# Designing a minibinder against a Tepidiforma LexA family protein

The target is a LexA family protein from Tepidiforma, possibly a single domain of it. Its site takes in a helical face and a nearby loop, both bearing aromatic side chains.

Target sequence: MRPLVSDLELLRAIAAHIEEHGVPPTYRELAQRVGIRHVSVAFYGTCRLIDRGWVRMAWFARSRAIRITDAGRAALDSATPAEVTA

Starting binder, a 76-residue helical miniprotein: MIEEIKRLIEELERRMKEFRKRVPPDKRAALESLEDSAATFRNAVKGVEKSGDKTRMRYTRKMIKIGLESIKKLEQ

The two are predicted to dock like this:
Amino acid sequence: MRPLVSDLELLRAIAAHIEEHGVPPTYRELAQRVGIRHVSVAFYGTCRLIDRGWVRMAWFARSRAIRITDAGRAALDSATPAEVTA
Amino acid sequence: MIEEIKRLIEELERRMKEFRKRVPPDKRAALESLEDSAATFRNAVKGVEKSGDKTRMRYTRKMIKIGLESIKKLEQ
């Protein structure tokens, strides 16, 4: 049994929010998207993604700082069901 | 560890306040985004001070250090 919010699930939620809205989510928006009421879960989850190198903070470029890195994109591509179609 | 975290957040807040006085127009949005994130960091500091959660303290410290690197880049 896994926690409700795995690192991949959180990364997918960030990517989906960007796709839908054209901007990265806030921590509150991220928490809402993954069905968790506490913003701190999204905050510390984002910290884990930074530790993994899947996300970086880019305050100098935009008002919403979360950015998916090349490594995060690769992790998303490796985990998609479409890659495992045998 | 909490004493270090408090010093780090204070330093970040001080640097942002000083930079705000002279922020170029093209960096204003980035500074505002960092200030908004720093408010989240301050809430996290309050939370870890109360809870004593060492894992969350380490994450909070790391995020504040990333913020400090960011303001130093914005200043230059």

All structures and binding changes here are computed predictions, not measurements. Each design makes one substitution in the working design, the best binder so far, and is compared with it. Residues belong to the binder unless marked as the target's.

## 1. A29R

Problem: A29, in helix 2, only grazes target S63. What does arginine do here?

Solution: It is expected to hurt. R29 lies near target R62, and the like charges probably repel.

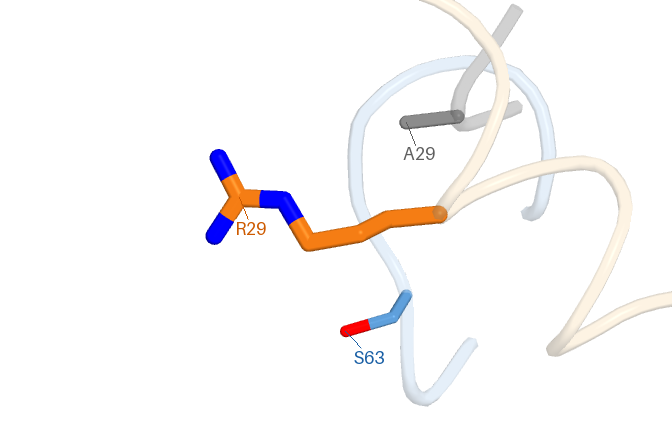
A29R beside target S63, with the old side chain gray, the new one orange and target residues blue. Throughout, dashed lines are the polar contacts of just the one model drawn; a bond that most other predictions lack is treated as absent in the text.

## 2. L34E

Problem: L34, in helix 2, packs against target W59. How does glutamate compare?

Solution: Predicted binding weakens. E34 finds no stable partner, and S37 also loses hold of target W59. A carboxylate likely makes poor cover for an indole ring.

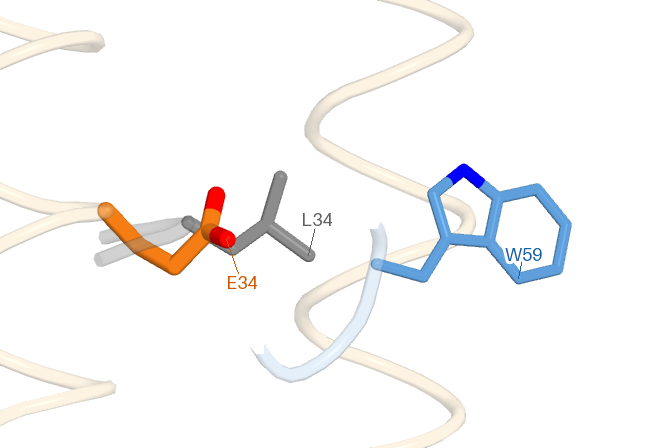
L34E with target W59.

## 3. S37I

Problem: S37, in helix 2, touches target W59 and hydrogen-bonds to it. What follows from isoleucine?

Solution: This design is predicted to bind more weakly. I37 rests on target F60 instead, which apparently does not repay the lost contact with the tryptophan.

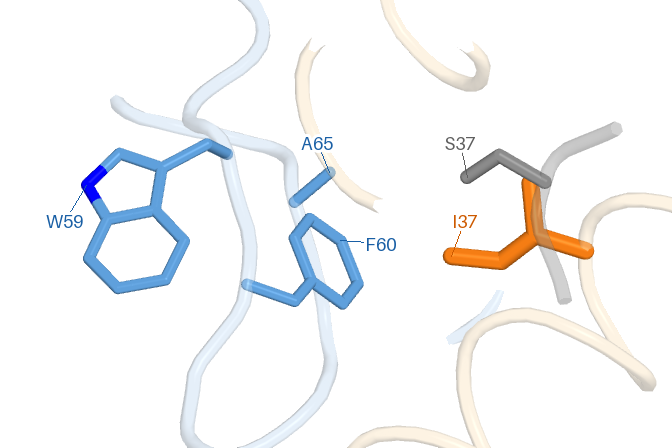
S37I with target W59, F60 and A65.

## 4. T60I

Problem: T60, in helix 3, hydrogen-bonds to target Y44. How does isoleucine fare?

Solution: The swap is expected to hurt. I60 packs against that tyrosine but has no hydroxyl, so the missing hydrogen bond is the likely cost.

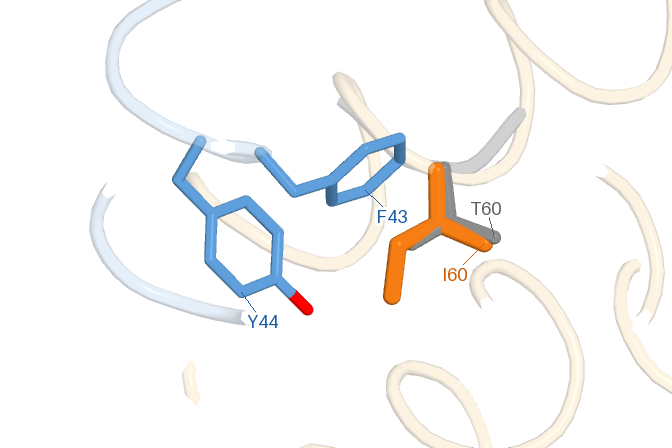
T60I with target F43 and Y44.

## 5. A44F

Problem: A44, in helix 2, sits against target F43. What happens with phenylalanine?

Solution: Predicted binding is far weaker, and no reliable bound arrangement emerges. The ring may be too large for the space alanine occupies.

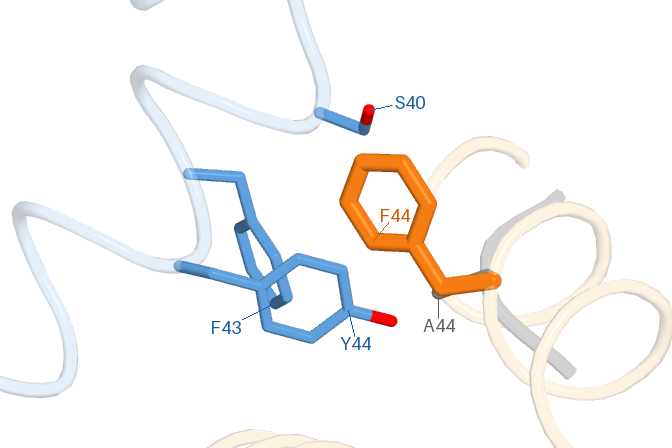
A44F with target S40, F43 and Y44.

## 6. Y59E

Problem: Y59, in helix 3, lies across target Y44, C47, R48 and D51. What does glutamate change?

Solution: It is expected to hurt badly, and the binder's placement becomes uncertain. Plausibly, it gives up broad ring packing while bringing negative charge near target D51.

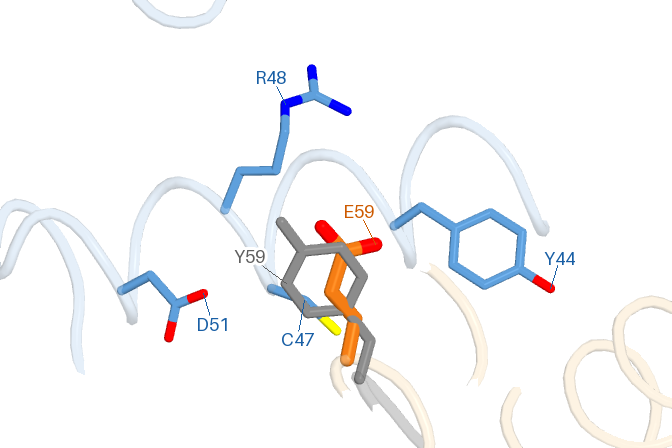
Y59E with target Y44, C47, R48 and D51.

## 7. S33I

Problem: S33, in helix 2, contacts target S63. What is the effect of isoleucine?

Solution: The design is predicted to bind more weakly. I33 reaches target W59 and R64, but A30 leaves target F60, while F41's packing and S37's hydrogen bond to target W59 disappear. The branched side chain may shift the helix against the loop.

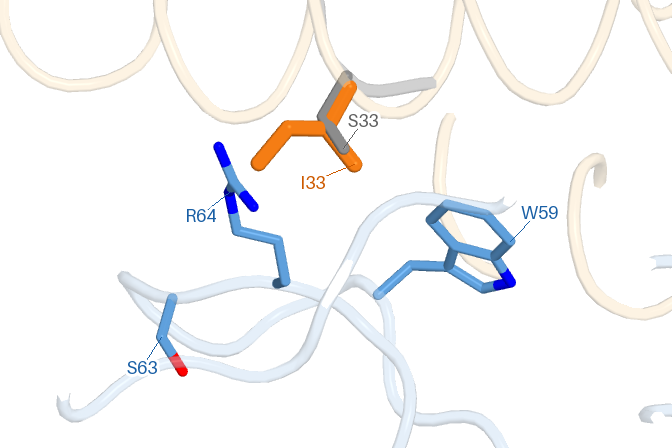
S33I with target W59, S63 and R64, the old binder overlaid on the new pose.

## 8. Y59R

Problem: Y59 spans target Y44, C47, R48 and D51. How does arginine perform in its place?

Solution: It is expected to hurt, though less than glutamate. R59 packs on target C47 and R48 and forms a salt bridge with target D51, but misses target Y44. Charge pairing seems not to replace the ring's coverage.

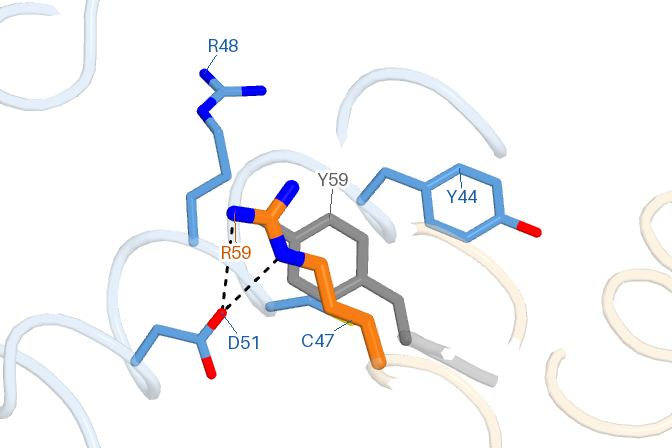
Y59R with target Y44, C47, R48 and D51.

## 9. A44Y

Problem: A44 meets target F43. What about tyrosine, a ring with a hydroxyl?

Solution: Binding is predicted to be much weaker, with no trustworthy pose. Both aromatic substitutions here point to a shortage of room.

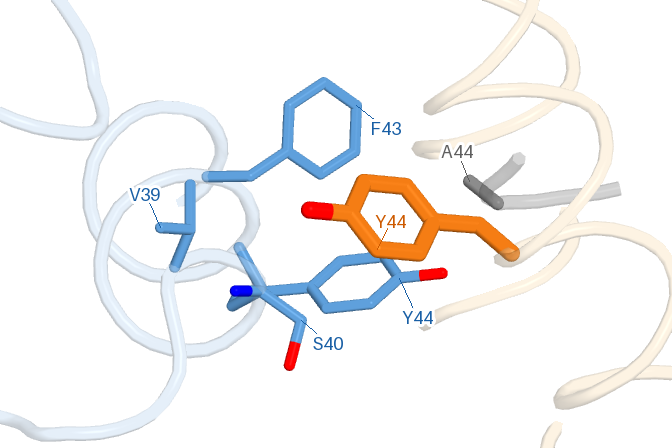
A44Y with target V39, S40, F43 and Y44.

## 10. L34F

Problem: L34 rests on target W59. What does phenylalanine do there?

Solution: This design is predicted to bind more tightly and becomes the working design. F34 touches both target W59 and F60. L31 now packs on target F60, and K27 hydrogen-bonds to that residue's backbone. Engaging both rings probably outweighs the losses: S33's packing on target S63, and S37's hydrogen bond and F41's packing with target W59.

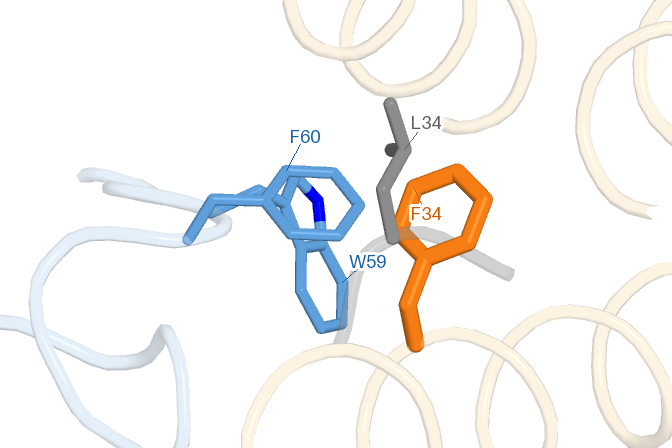
L34F with target W59 and F60.

## 11. L74F

Problem: L74, in helix 3, packs against target F60. How does phenylalanine compare?

Solution: Expect it to hurt. F74 keeps the contact, and S37, F41 and I66 gain interactions with target W59, but L31 leaves target F60. The larger ring may disturb the fit around that residue.

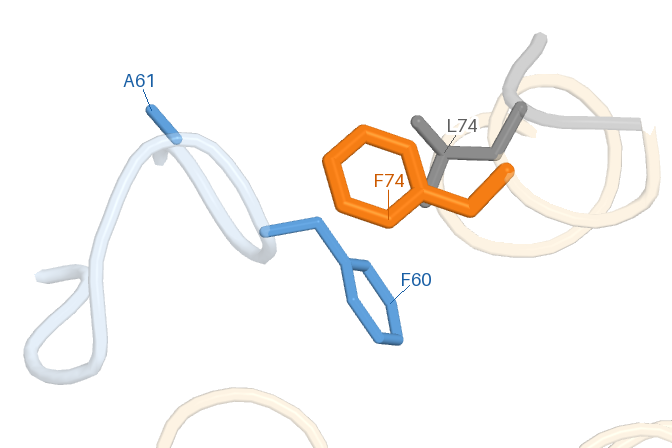
L74F with target F60 and A61.

## 12. R56F

Problem: R56, in helix 3, lies against target Y44. What comes of phenylalanine?

Solution: Weaker binding is predicted. F56 still touches the tyrosine, and F41 regains target W59, so the contacts do not explain the result.

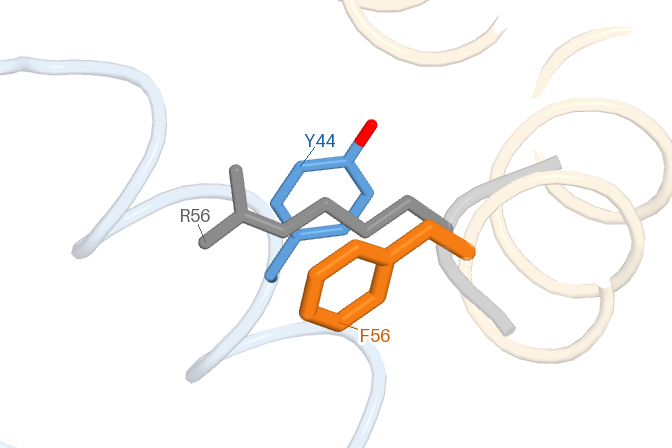
R56F with target Y44.

## 13. K27D

Problem: K27, in helix 2, hydrogen-bonds to the backbone of target F60. What does reversing its charge do?

Solution: It is expected to hurt greatly. D27 has no lasting target contact. A30, L31 and F34 all leave target F60, although A30 finds target R62 and F41 finds target W59. Aspartate cannot donate lysine's hydrogen bond, which may hold the loop in place.

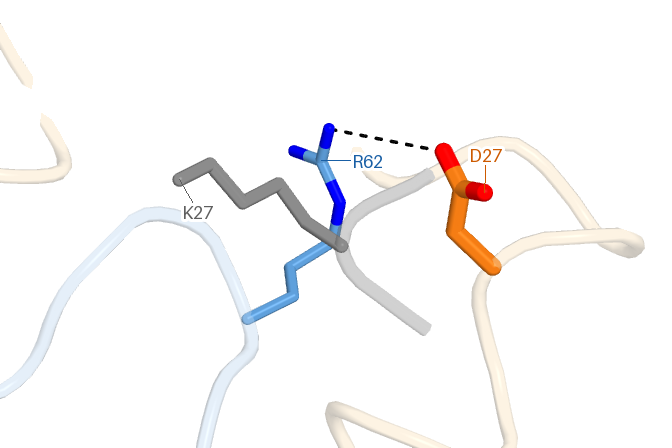
K27D with target R62, the old binder overlaid on the new pose.

## 14. S33K

Problem: In the working design, S33 only brushes target W59, S63 and R64. How does lysine fare?

Solution: The design is predicted to bind far more weakly, and its position on the target is unresolved. A long, positive side chain may be unwelcome near target R64.

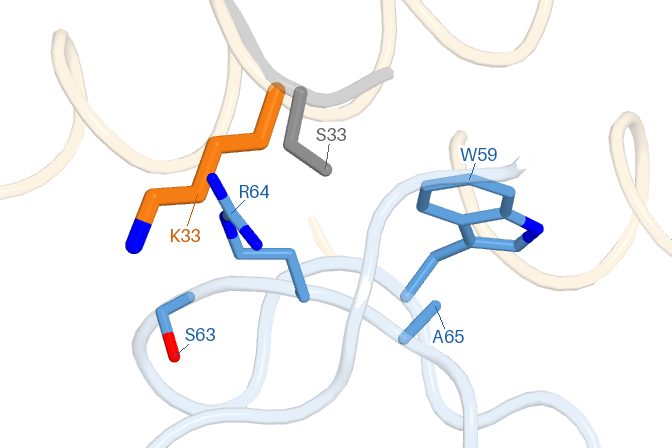
S33K with target W59, S63, R64 and A65, the variant overlaid on the earlier design's pose.

## 15. S33H

Problem: S33 makes only glancing contact with target W59, S63 and R64. What about histidine?

Solution: Much tighter binding is predicted, and the working design now carries S33H alongside L34F. H33 packs on target T26, W59, R64 and A65 and hydrogen-bonds to the backbone of target A65. A flat, polar, mostly uncharged ring seems to fit where branched isoleucine and charged lysine do not.

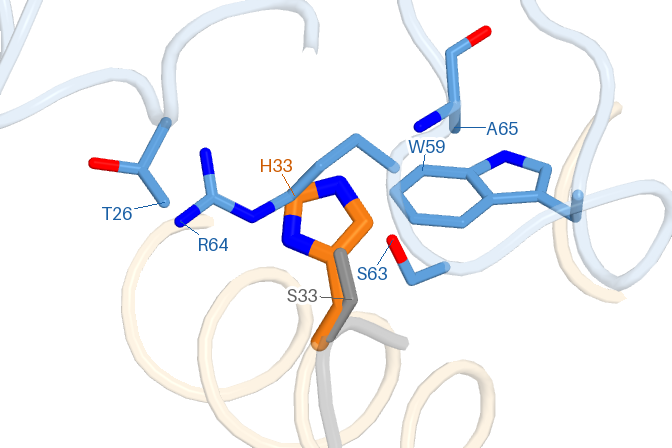
S33H with target T26, W59, S63, R64 and A65.

## 16. V48L

Problem: V48, in helix 2, hardly reaches target Y44. What does leucine change?

Solution: It is expected to hurt substantially. L48 is just as peripheral, yet the distant H33 loses target T26 and A65, hydrogen bond included. The extra bulk may alter how the helix sits.

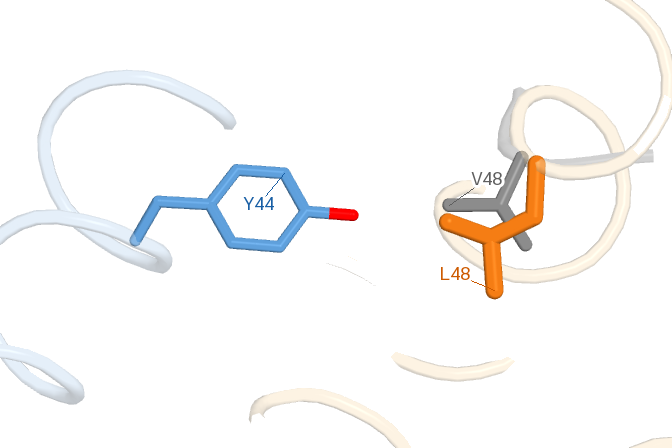
V48L with target Y44.

## 17. I71V

Problem: I71, in helix 3, packs against target F60. What is the effect of the smaller valine?

Solution: Predicted binding weakens. V71 still touches the ring, but with one carbon fewer it probably fills the space less well.

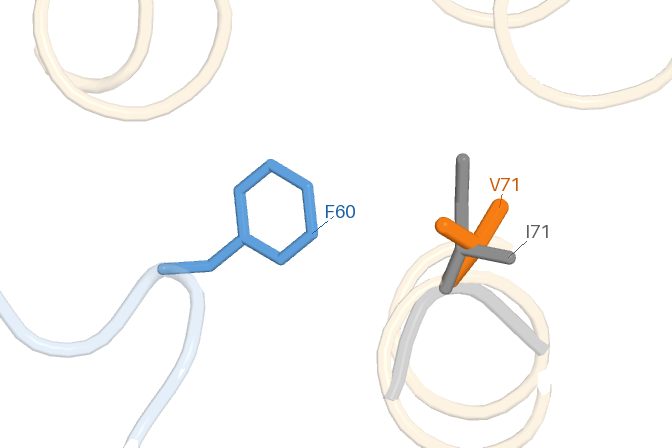
I71V with target F60.

## 18. I71L

Problem: I71 contacts target F60. How does its isomer leucine compare?

Solution: This design is predicted to bind far more weakly. L71 makes no steady contact, K27 and L31 lose target F60, and H33 loses target T26. Together with valine, this suggests that both branching and size matter here.

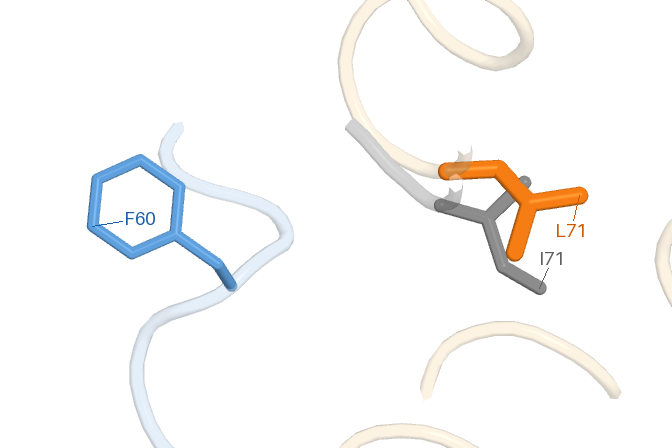
I71L with target F60.

## What this target wants from a binder

The best design carries L34F and S33H and is predicted to bind far more tightly than the start, with a confidently modelled interface.

Final sequence: MIEEIKRLIEELERRMKEFRKRVPPDKRAALEHFEDSAATFRNAVKGVEKSGDKTRMRYTRKMIKIGLESIKKLEQ

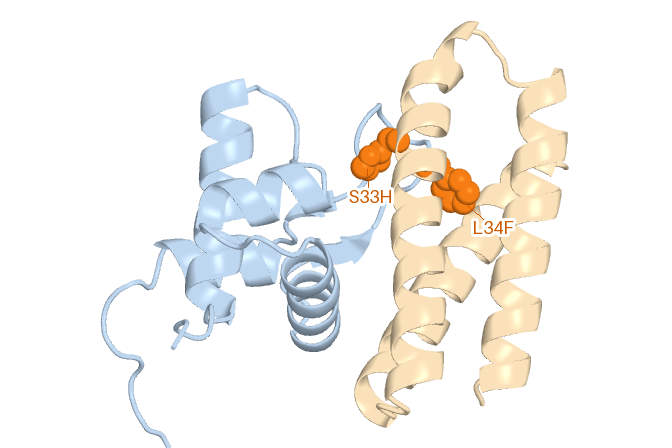
The final complex, with the target pale blue, the binder pale orange and side chains that differ from the start as orange spheres.

At the target's loop, the predictions favor an aromatic ring at binder position 34, spanning target W59 and F60, and histidine at 33 for both packing and a backbone hydrogen bond. K27 supplies another backbone bond, and small S37 lies against target W59. A30, L31, I71 and L74 give target F60 a close-fitting aliphatic surround.

On the helical face, they favor tyrosine at 59, a hydroxyl at 60 for target Y44, arginine at 56 and a small residue at 44. T40, F41 and M63 also pack on target F43, and K62 pairs with target D51, though these positions are untested.

The predictions disfavor positive charge at 29 or 33, near the target loop's arginines, and acids at 27, 34 or 59. They also argue against isoleucine at 33, 37 or 60, added bulk at 44, 48 or 74, and even conservative replacements of I71.